The target is the Apea-like HEPN domain-containing protein from Stenotrophomonas.

Target sequence: MDLESHCVEGFAEPVAKPQSETWAKADVALIMLDTACKMFISGMHTLPILNLAAIAEETFGSILEHQGRRDDRAISELARKVLPQAPGVSREELFDFIYRQKNAIKHYNRQGETHVVLDSRALFYTLSMALRNCRQAGFKLSPAMNKVVTFIRARFPPGEGAE

Starting minibinder sequence: MSISYDDFLEALASIIAILEKLEEEEEPSELLRKALRKARRLLRKFRRFKARSGGKGNDEEWEELVDELRDIADDLIYVMIFNHFLRYRRR

Predicted complex (target, then binder):
């Protein structure tokens, strides 16, 4: 029931003005990440979880960069720890490996790219990095987010059974 | 904000177990050795904290232990990414 419409004595004015909402981008990323964690705990489909986690990873990562803290971003931290132990590997090669599945889901219009191979480990990596970026940026983790940080590896350890 | 002592121990023990299994299966990287050393040190810190506090410790010290646990959980993921990436490159 629209209480405001009860006062209409014909429509002398045009249609009601459009409605819009303004959201802080950090709050959008928090909602995306919290929802991804709840879906993960509930065992929902991997693809929407990965997409929400990827959005959150990027947004919190960008927040860190705007704070002058690009090096605290999880992907930067990973590169710093991994590349010295992998001679001949470029930063670009590592980043392509990490982001490959997120990017493949987004791009259908490229010739020869009508299918995507989804590796379930990409969800774990992306969700973990999003949570890391969120923590580093100084945001409080929700209960669902804390549960995932603590126990994600116990349920689906990447690589242990995938050989 | 706070996790229980039992949840902390369960998570940390699980991380240590996974790292030890990875150490058995492959020649350990320095990344793995560092992660395992850090995780074992955290377990010792937790045991001292619990013994000293009788279950009611300093909130600031507990938050630091929980943050260390989260860091070690991230280190485990980085070890797993590294191992996965090396296998991927060989293909």
């Amino acid at each position: 029931m629209d209480l405001e419409s009860h006062c209409v004595e014909g429509f002398a004015e045009p249609v009601a003005k459009p409605q819009s909402e303004t959201w802080a981008k950090a709050d959008v990323a928090l909602i995306m990440l919290d929802t991804a964690c709840k879906m993960f705990i509930s065992g929902m489909h991997t693809l929407p979880i990965l997409n929400l986690a990827a959005i959150a990873e990027e947004t919190f990562g960008s927040i860190l960069e705007h704070q002058g803290r690009r090096d605290d971003r999880a992907i930067s931290e990973l590169a710093r720890k991994v590349l010295p132990q992998a001679p001949g590997v470029s930063r670009e090669e590592l980043f392509d490996f990490i982001y490959r599945q997120k990017n493949a889901i987004k791009h259908y219009n490229r010739q020869g790219e009508t299918h995507v191979v989804l590796d379930s480990r990409a969800l774990f990596y992306t969700l973990s990095m999003a949570l890391r970026n969120c923590r580093q940026a100084g945001f409080k983790l929700s209960p669902a987010m804390n549960k995932v940080v603590t126990f994600i590896r116990a349920r689906f350890p990447p690589g242990e059974g995938a050989e | 904000m706070s996790i229980s002592y039992d949840d902390f121990l369960e998570a940390l023990a699980s991380i240590i177990a996974i790292l030890e299994k990875l150490e058995e299966e492959e020649e350990p990287s320095e990344l793995l050795r560092k992660a395992l050393r850090k995780a074992r040190r955290l377990l010792r810190k937790f045991r001292r904290f619990k013994a000293r506090s009788g279950g009611k410790g300093n909130d600031e010290e507990w938050e630091e232990l929980v943050d260390e646990l989260r860091d070690i959980a991230d280190d485990l993921i980085y070890v797993m990414i590294f191992n996965h990436f090396l296998r991927y490159r060989r293909r």

All structures and binding outcomes described here are computed rather than measured.

## Round 1: Y78Q/F82Y

Y78Q/F82Y is predicted to bind more loosely than the starting design, which remains the incumbent, the best design so far and the parent of the next variant. Binder Y78 hydrogen-bonds to target E77 and lies against E77, L78 and K81. Glutamine leaves E77 and hydrogen-bonds to K81, while binder Y82 adds a hydrogen bond to the target Q85 backbone. These new bonds may not repay the loss of the ring at 78.

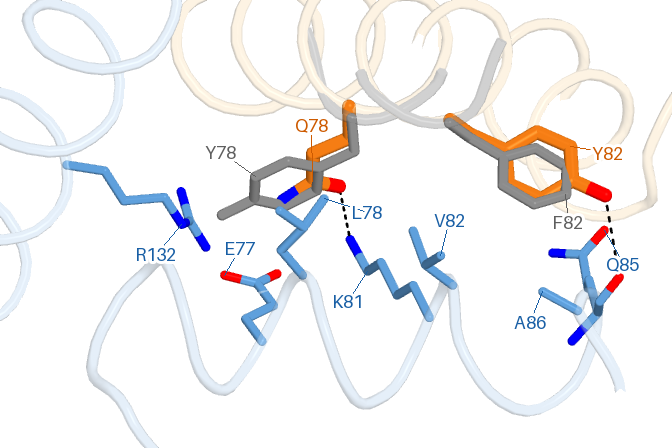
Y78Q/F82Y near target E77, K81 and Q85, with old side chains in gray, new ones in orange and target residues in blue. Dashes in these pictures mark polar contacts in a single prediction; the discussion ignores those that don't recur across predictions.

## Round 2: A11Q/K21R

Next to the incumbent, A11Q/K21R is modelled to bind worse and is discarded. Binder A11 rests on target F151, whereas glutamine meets T150 and hydrogen-bonds to R153. Binder R21 reaches target P158, but binder D7, R70 and Y78 each lose a contact, suggesting that the longer side chains disturb how the helices sit.

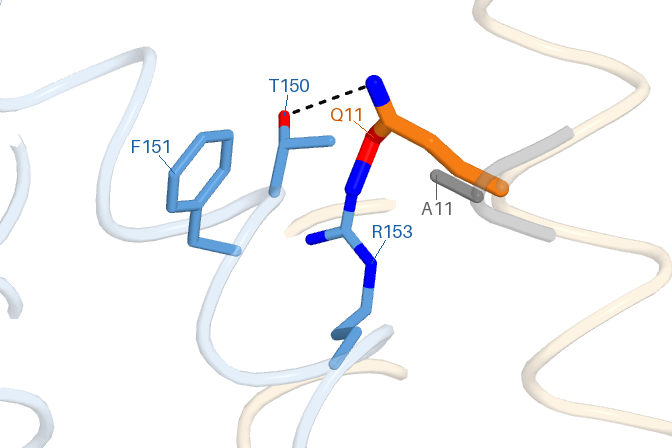
A11Q beside target T150, F151 and R153.

## Round 3: R70T/I81L/F82L/R87W

Should R70T/I81L/F82L/R87W be made, recognition of the target is expected to deteriorate, so the incumbent stays. Binder R70 lies against target R135 and V149 and hydrogen-bonds to N146, whereas threonine only grazes this patch. Both leucines keep their predecessors' partners, and binder W87 finds no lasting contact. Removing positive charge near target R121 and R135 apparently fails to offset the losses.

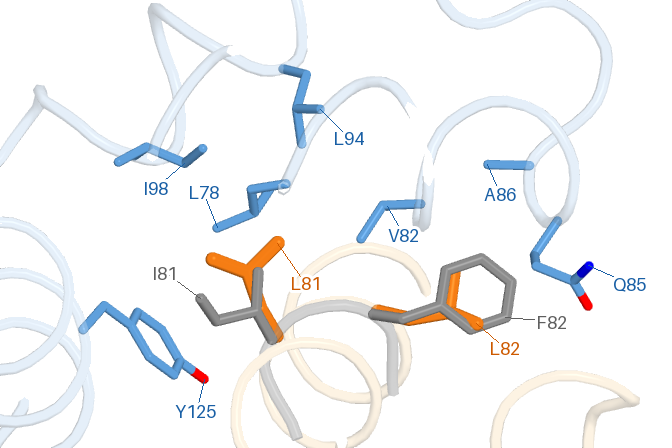
I81L/F82L among target L78, V82, Q85, I98 and Y125.

## Round 4: A73H/D74T

The prediction for A73H/D74T is improved binding, and this variant becomes the incumbent. Binder A73 touches target R153, while the larger histidine lies against the nonpolar V149 and I152. Binder T74 stays on target R132 but gives up the aspartate's salt bridges to R132, R135 and R153. The new packing may outweigh those bridges, since burying a charge means stripping away its water, but neither mutation is tested alone.

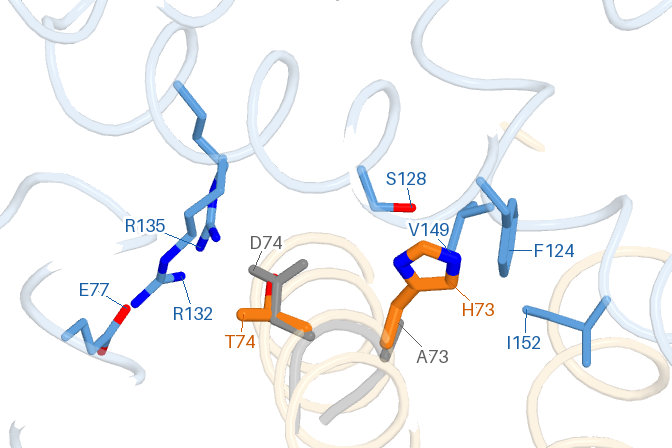
A73H/D74T near target R132, R135, V149 and I152.

## Round 5: L31Q/H84L

With L31Q/H84L, binding is expected to decrease relative to the incumbent, and the pair is dropped. Binder position 31 touches target K81 either way. Leucine at 84 still sits against target F97, R121 and Y125 but cannot make the histidine's hydrogen bonds to R121 and Y125, which is the likeliest cost.

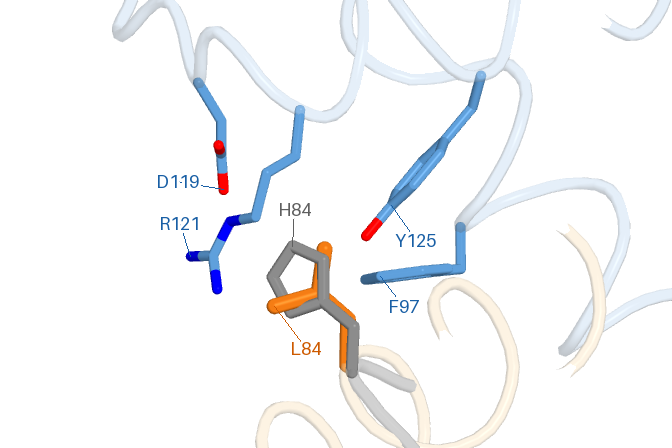
H84L against target F97, R121 and Y125.

## Round 6: L69F/M80Q

In the L69F/M80Q variant, the predicted interaction is preserved at about the same strength, so the incumbent stands. Binder L69 scarcely reaches target V149, whereas phenylalanine contacts both V149 and T150. Meanwhile, glutamine at 80 loses the methionine's contact with target F156. The gain and the loss may cancel.

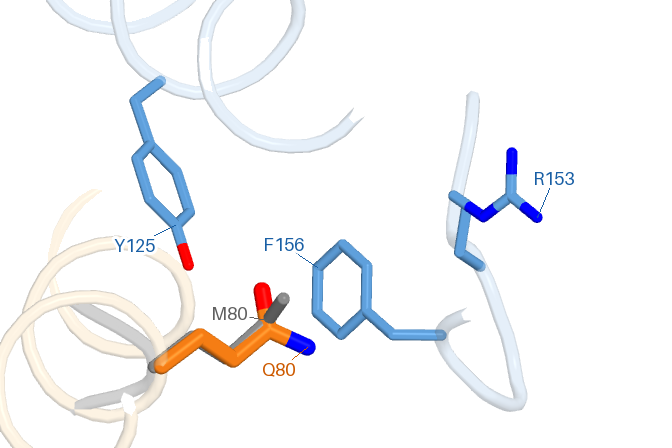
M80Q near target Y125, R153 and F156.

## Round 7: D75Q/H84Q/F85Q/R89Y

D75Q/H84Q/F85Q/R89Y is predicted to bind far more loosely than the incumbent and is rejected. The variant cannot be placed reliably on the target, so its contacts are unknown. In the incumbent, binder D75 and R89 form salt bridges with target K81 and E93, respectively. Binder H84 hydrogen-bonds to target R121 and Y125, and binder F85 covers target V89, E93, L94 and F97. Replacing all four probably removes too much support from the third helix.

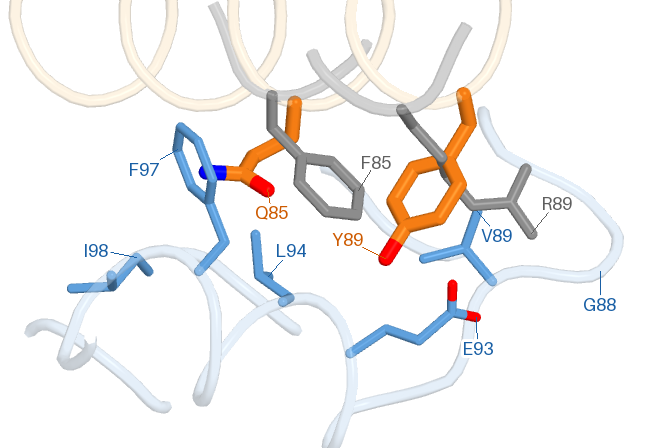
F85Q/R89Y, laid onto the earlier design's pose, near target V89, E93, L94 and F97.

## Round 8: D67N/L69I/R70H/R89F

Next to the incumbent, D67N/L69I/R70H/R89F is modelled to bind about equally well and is not adopted. Binder N67 and F89 give up salt bridges to target R135 and E93, respectively, and position 69 remains marginal. Binder H70 keeps the hydrogen bond to target N146, adds packing against N146 and V149, and removes a like charge beside R135. Either this compensates, or the lost bridges contribute little.

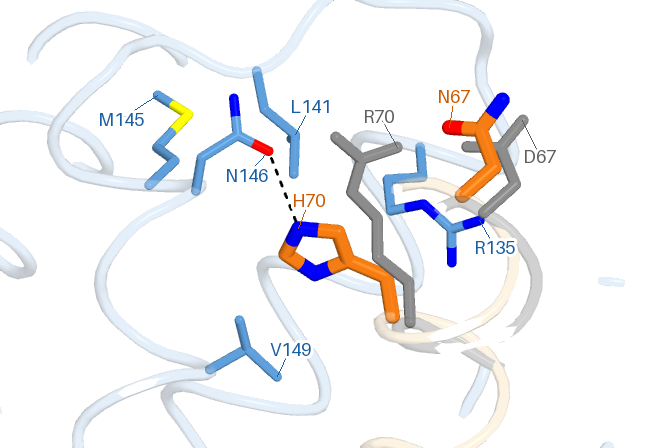
D67N/R70H near target R135, L141, N146 and V149.

## Round 9: F8R/R70F/I77V/Y88E

Should F8R/R70F/I77V/Y88E be made, recognition of the target is expected to improve, and all four mutations pass into the new incumbent. Binder F70 loses the arginine's hydrogen bond to target N146 but spreads across L131, R132, R135, L141 and V149. A neutral ring plausibly suits this hydrophobic patch edged with positive charge.

Binder position 8, previously without a stable partner, now hydrogen-bonds to target T150. Binder V77 keeps target F124 and S128 but loses Y125, and binder E88 still touches target F97. The individual contributions cannot be separated.

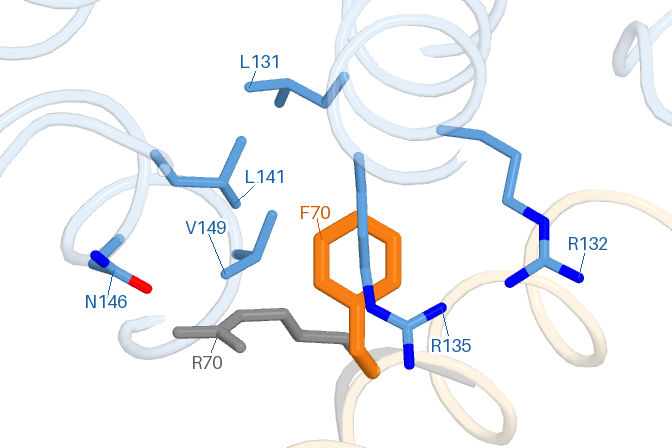
R70F among target L131, R132, R135, L141 and V149.

## Round 10: M1Q/E25S/T74E/F82M

The prediction for M1Q/E25S/T74E/F82M is much poorer binding, and the variant is set aside. Binder positions 1 and 25 make little or no contact either way. Binder F82 lies across target V82, Q85 and A86, of which methionine retains only Q85. Binder E74 restores salt bridges to target R132 and R135, yet binder R8 and E30 lose their hydrogen bonds. Lost packing at 82 and the return of an acid at 74 may both contribute.

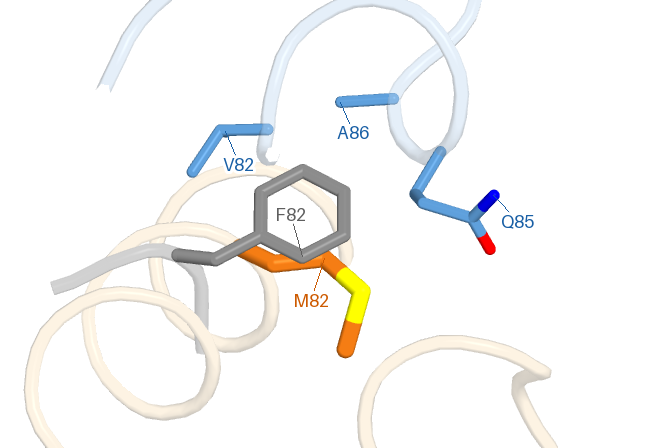
F82M beside target V82, Q85 and A86.

## Round 11: E10D/E25T/L31K/F82H

With E10D/E25T/L31K/F82H, binding is expected to fall sharply, and the incumbent is retained. No dependable bound arrangement emerges, leaving only the old contacts as clues. Shortening binder E10 could break its salt bridge to target R153, and lysine at 31 could repel target K81. Histidine at 82 is a more polar partner for target V82 and A86, while binder E25 has no lasting contact to lose.

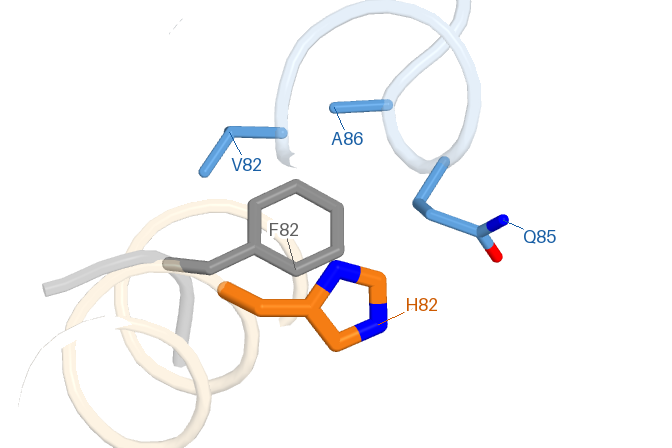
F82H beside target V82, Q85 and A86.

## Round 12: D7W/H73T

In the D7W/H73T variant, the predicted interaction is greatly weakened, and neither mutation is kept. Binder position 7 moves from target F151 to N146, K147 and T150, while binder I3 and R8 lose their contacts in that area, perhaps crowded out by the bulky tryptophan. Threonine at 73 keeps target V149 but loses I152, which may add to the cost.

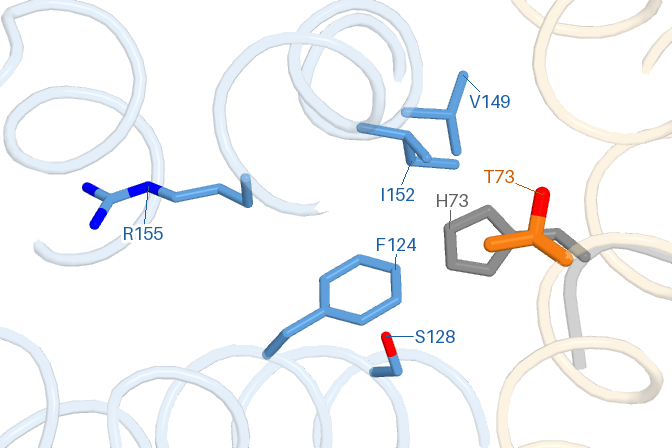
H73T near target F124, V149 and I152.

## Round 13: E25R/F85L

E25R/F85L is predicted to bind on a par with the incumbent, which stays. Binder position 25, previously free of the target, now touches target A162 and hydrogen-bonds to its backbone. Leucine at 85 retains target V89 and F97 but loses E93 and L94. A smaller hydrophobic residue may suffice there, or the arginine may mask a loss.

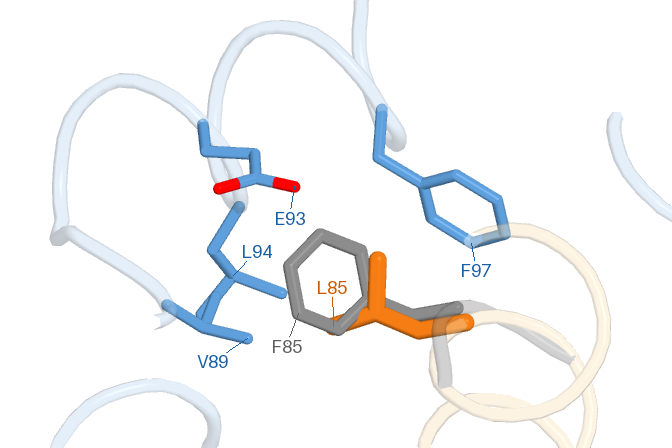
F85L among target V89, E93, L94 and F97.

## Round 14: E10D/D75H/Y78R/F85Y

Next to the incumbent, E10D/D75H/Y78R/F85Y is modelled to bind far worse and is discarded. Binder positions 10 and 75 lose their salt bridges to target R153 and K81, respectively. Arginine at 78 pairs with target E77, but loses the tyrosine's contact with target A74 and approaches the like-charged R132. Binder Y85 keeps only target V89 and F97. Leucine there keeps the same partners without a net penalty, so the changes at 10, 75 and 78 seem the likelier causes.

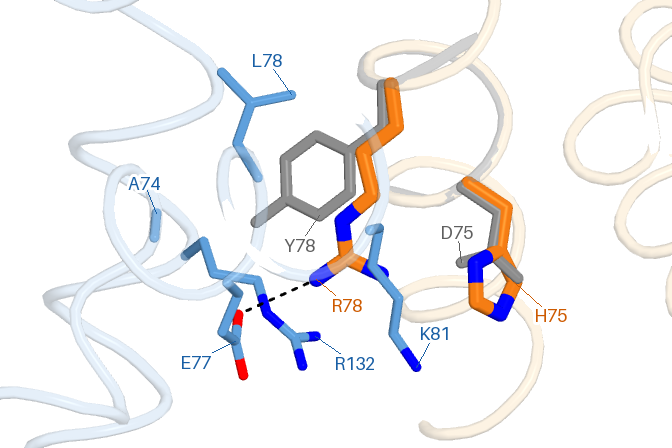
D75H/Y78R near target A74, E77, K81 and R132.

## Round 15: D7P/M80K/R87K/R89P

Should D7P/M80K/R87K/R89P be made, recognition of the target is expected to deteriorate, leaving the incumbent in place. Binder M80 rests against the rings of target F124 and F156, whereas the charged lysine only brushes F124 and Y125. Binder P89 loses target G88, V89 and E93, and binder K87 has no stable partner. Proline at 7 shifts from target F151 to T150, and binder I3 and R8 again lose their contacts, possibly because proline distorts the first helix.

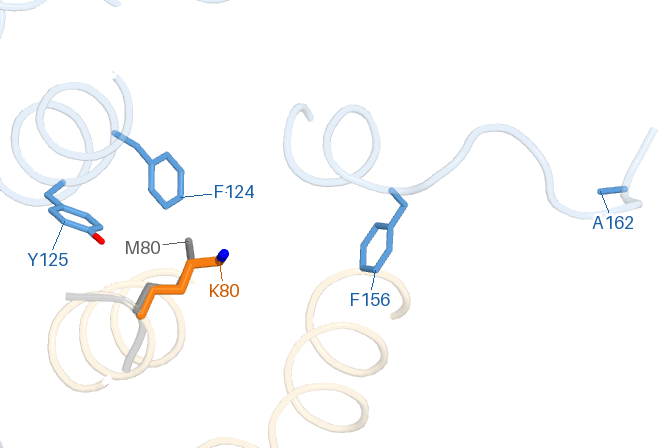
M80K near target F124, Y125 and F156.

## The final design and what the target favors

The best design is the round 9 variant, which carries F8R/R70F/A73H/D74T/I77V/Y88E. Its interface is modelled with confidence, and it is predicted to bind far better than the starting design.

Final sequence: MSISYDDRLEALASIIAILEKLEEEEEPSELLRKALRKARRLLRKFRRFKARSGGKGNDEEWEELVDELFDIHTDLVYVMIFNHFLRERRR

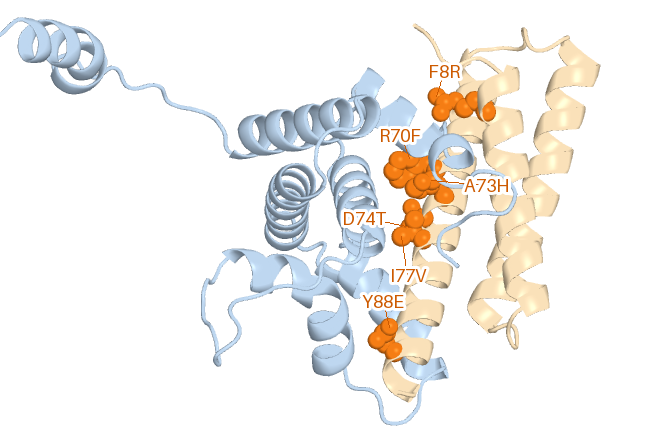
The final complex, with the target in pale blue, the binder in pale orange and side chains that differ from the start as orange spheres.

The binder's third helix carries most of the interface. Because every round combines mutations, preferences at single positions are inferences. The predictions favor a neutral aromatic ring at binder position 70, against target L131, L141 and V149. They also favor histidine at 73, reaching target I152, together with a small uncharged residue at 74.

Further along the binder, they favor keeping D75 opposite target K81, rings able to hydrogen-bond at Y78 and H84, phenylalanine at 82, and hydrophobic side chains at 77, 81 and 85. Near the binder's N-terminus, they favor leaving I3 and R8 on target T150 and keeping E10 long enough to reach target R153. The salt bridges from binder D67 and R89 appear more dispensable.

The predictions argue against variants with tryptophan or proline at binder position 7, glutamine at 11, or new positive charge at 31, 78 or 80. They also caution against trading packing for salt bridges, since the designs with an acid at 74 pair with the target's arginines yet are predicted to bind less well than the threonine designs they are compared with.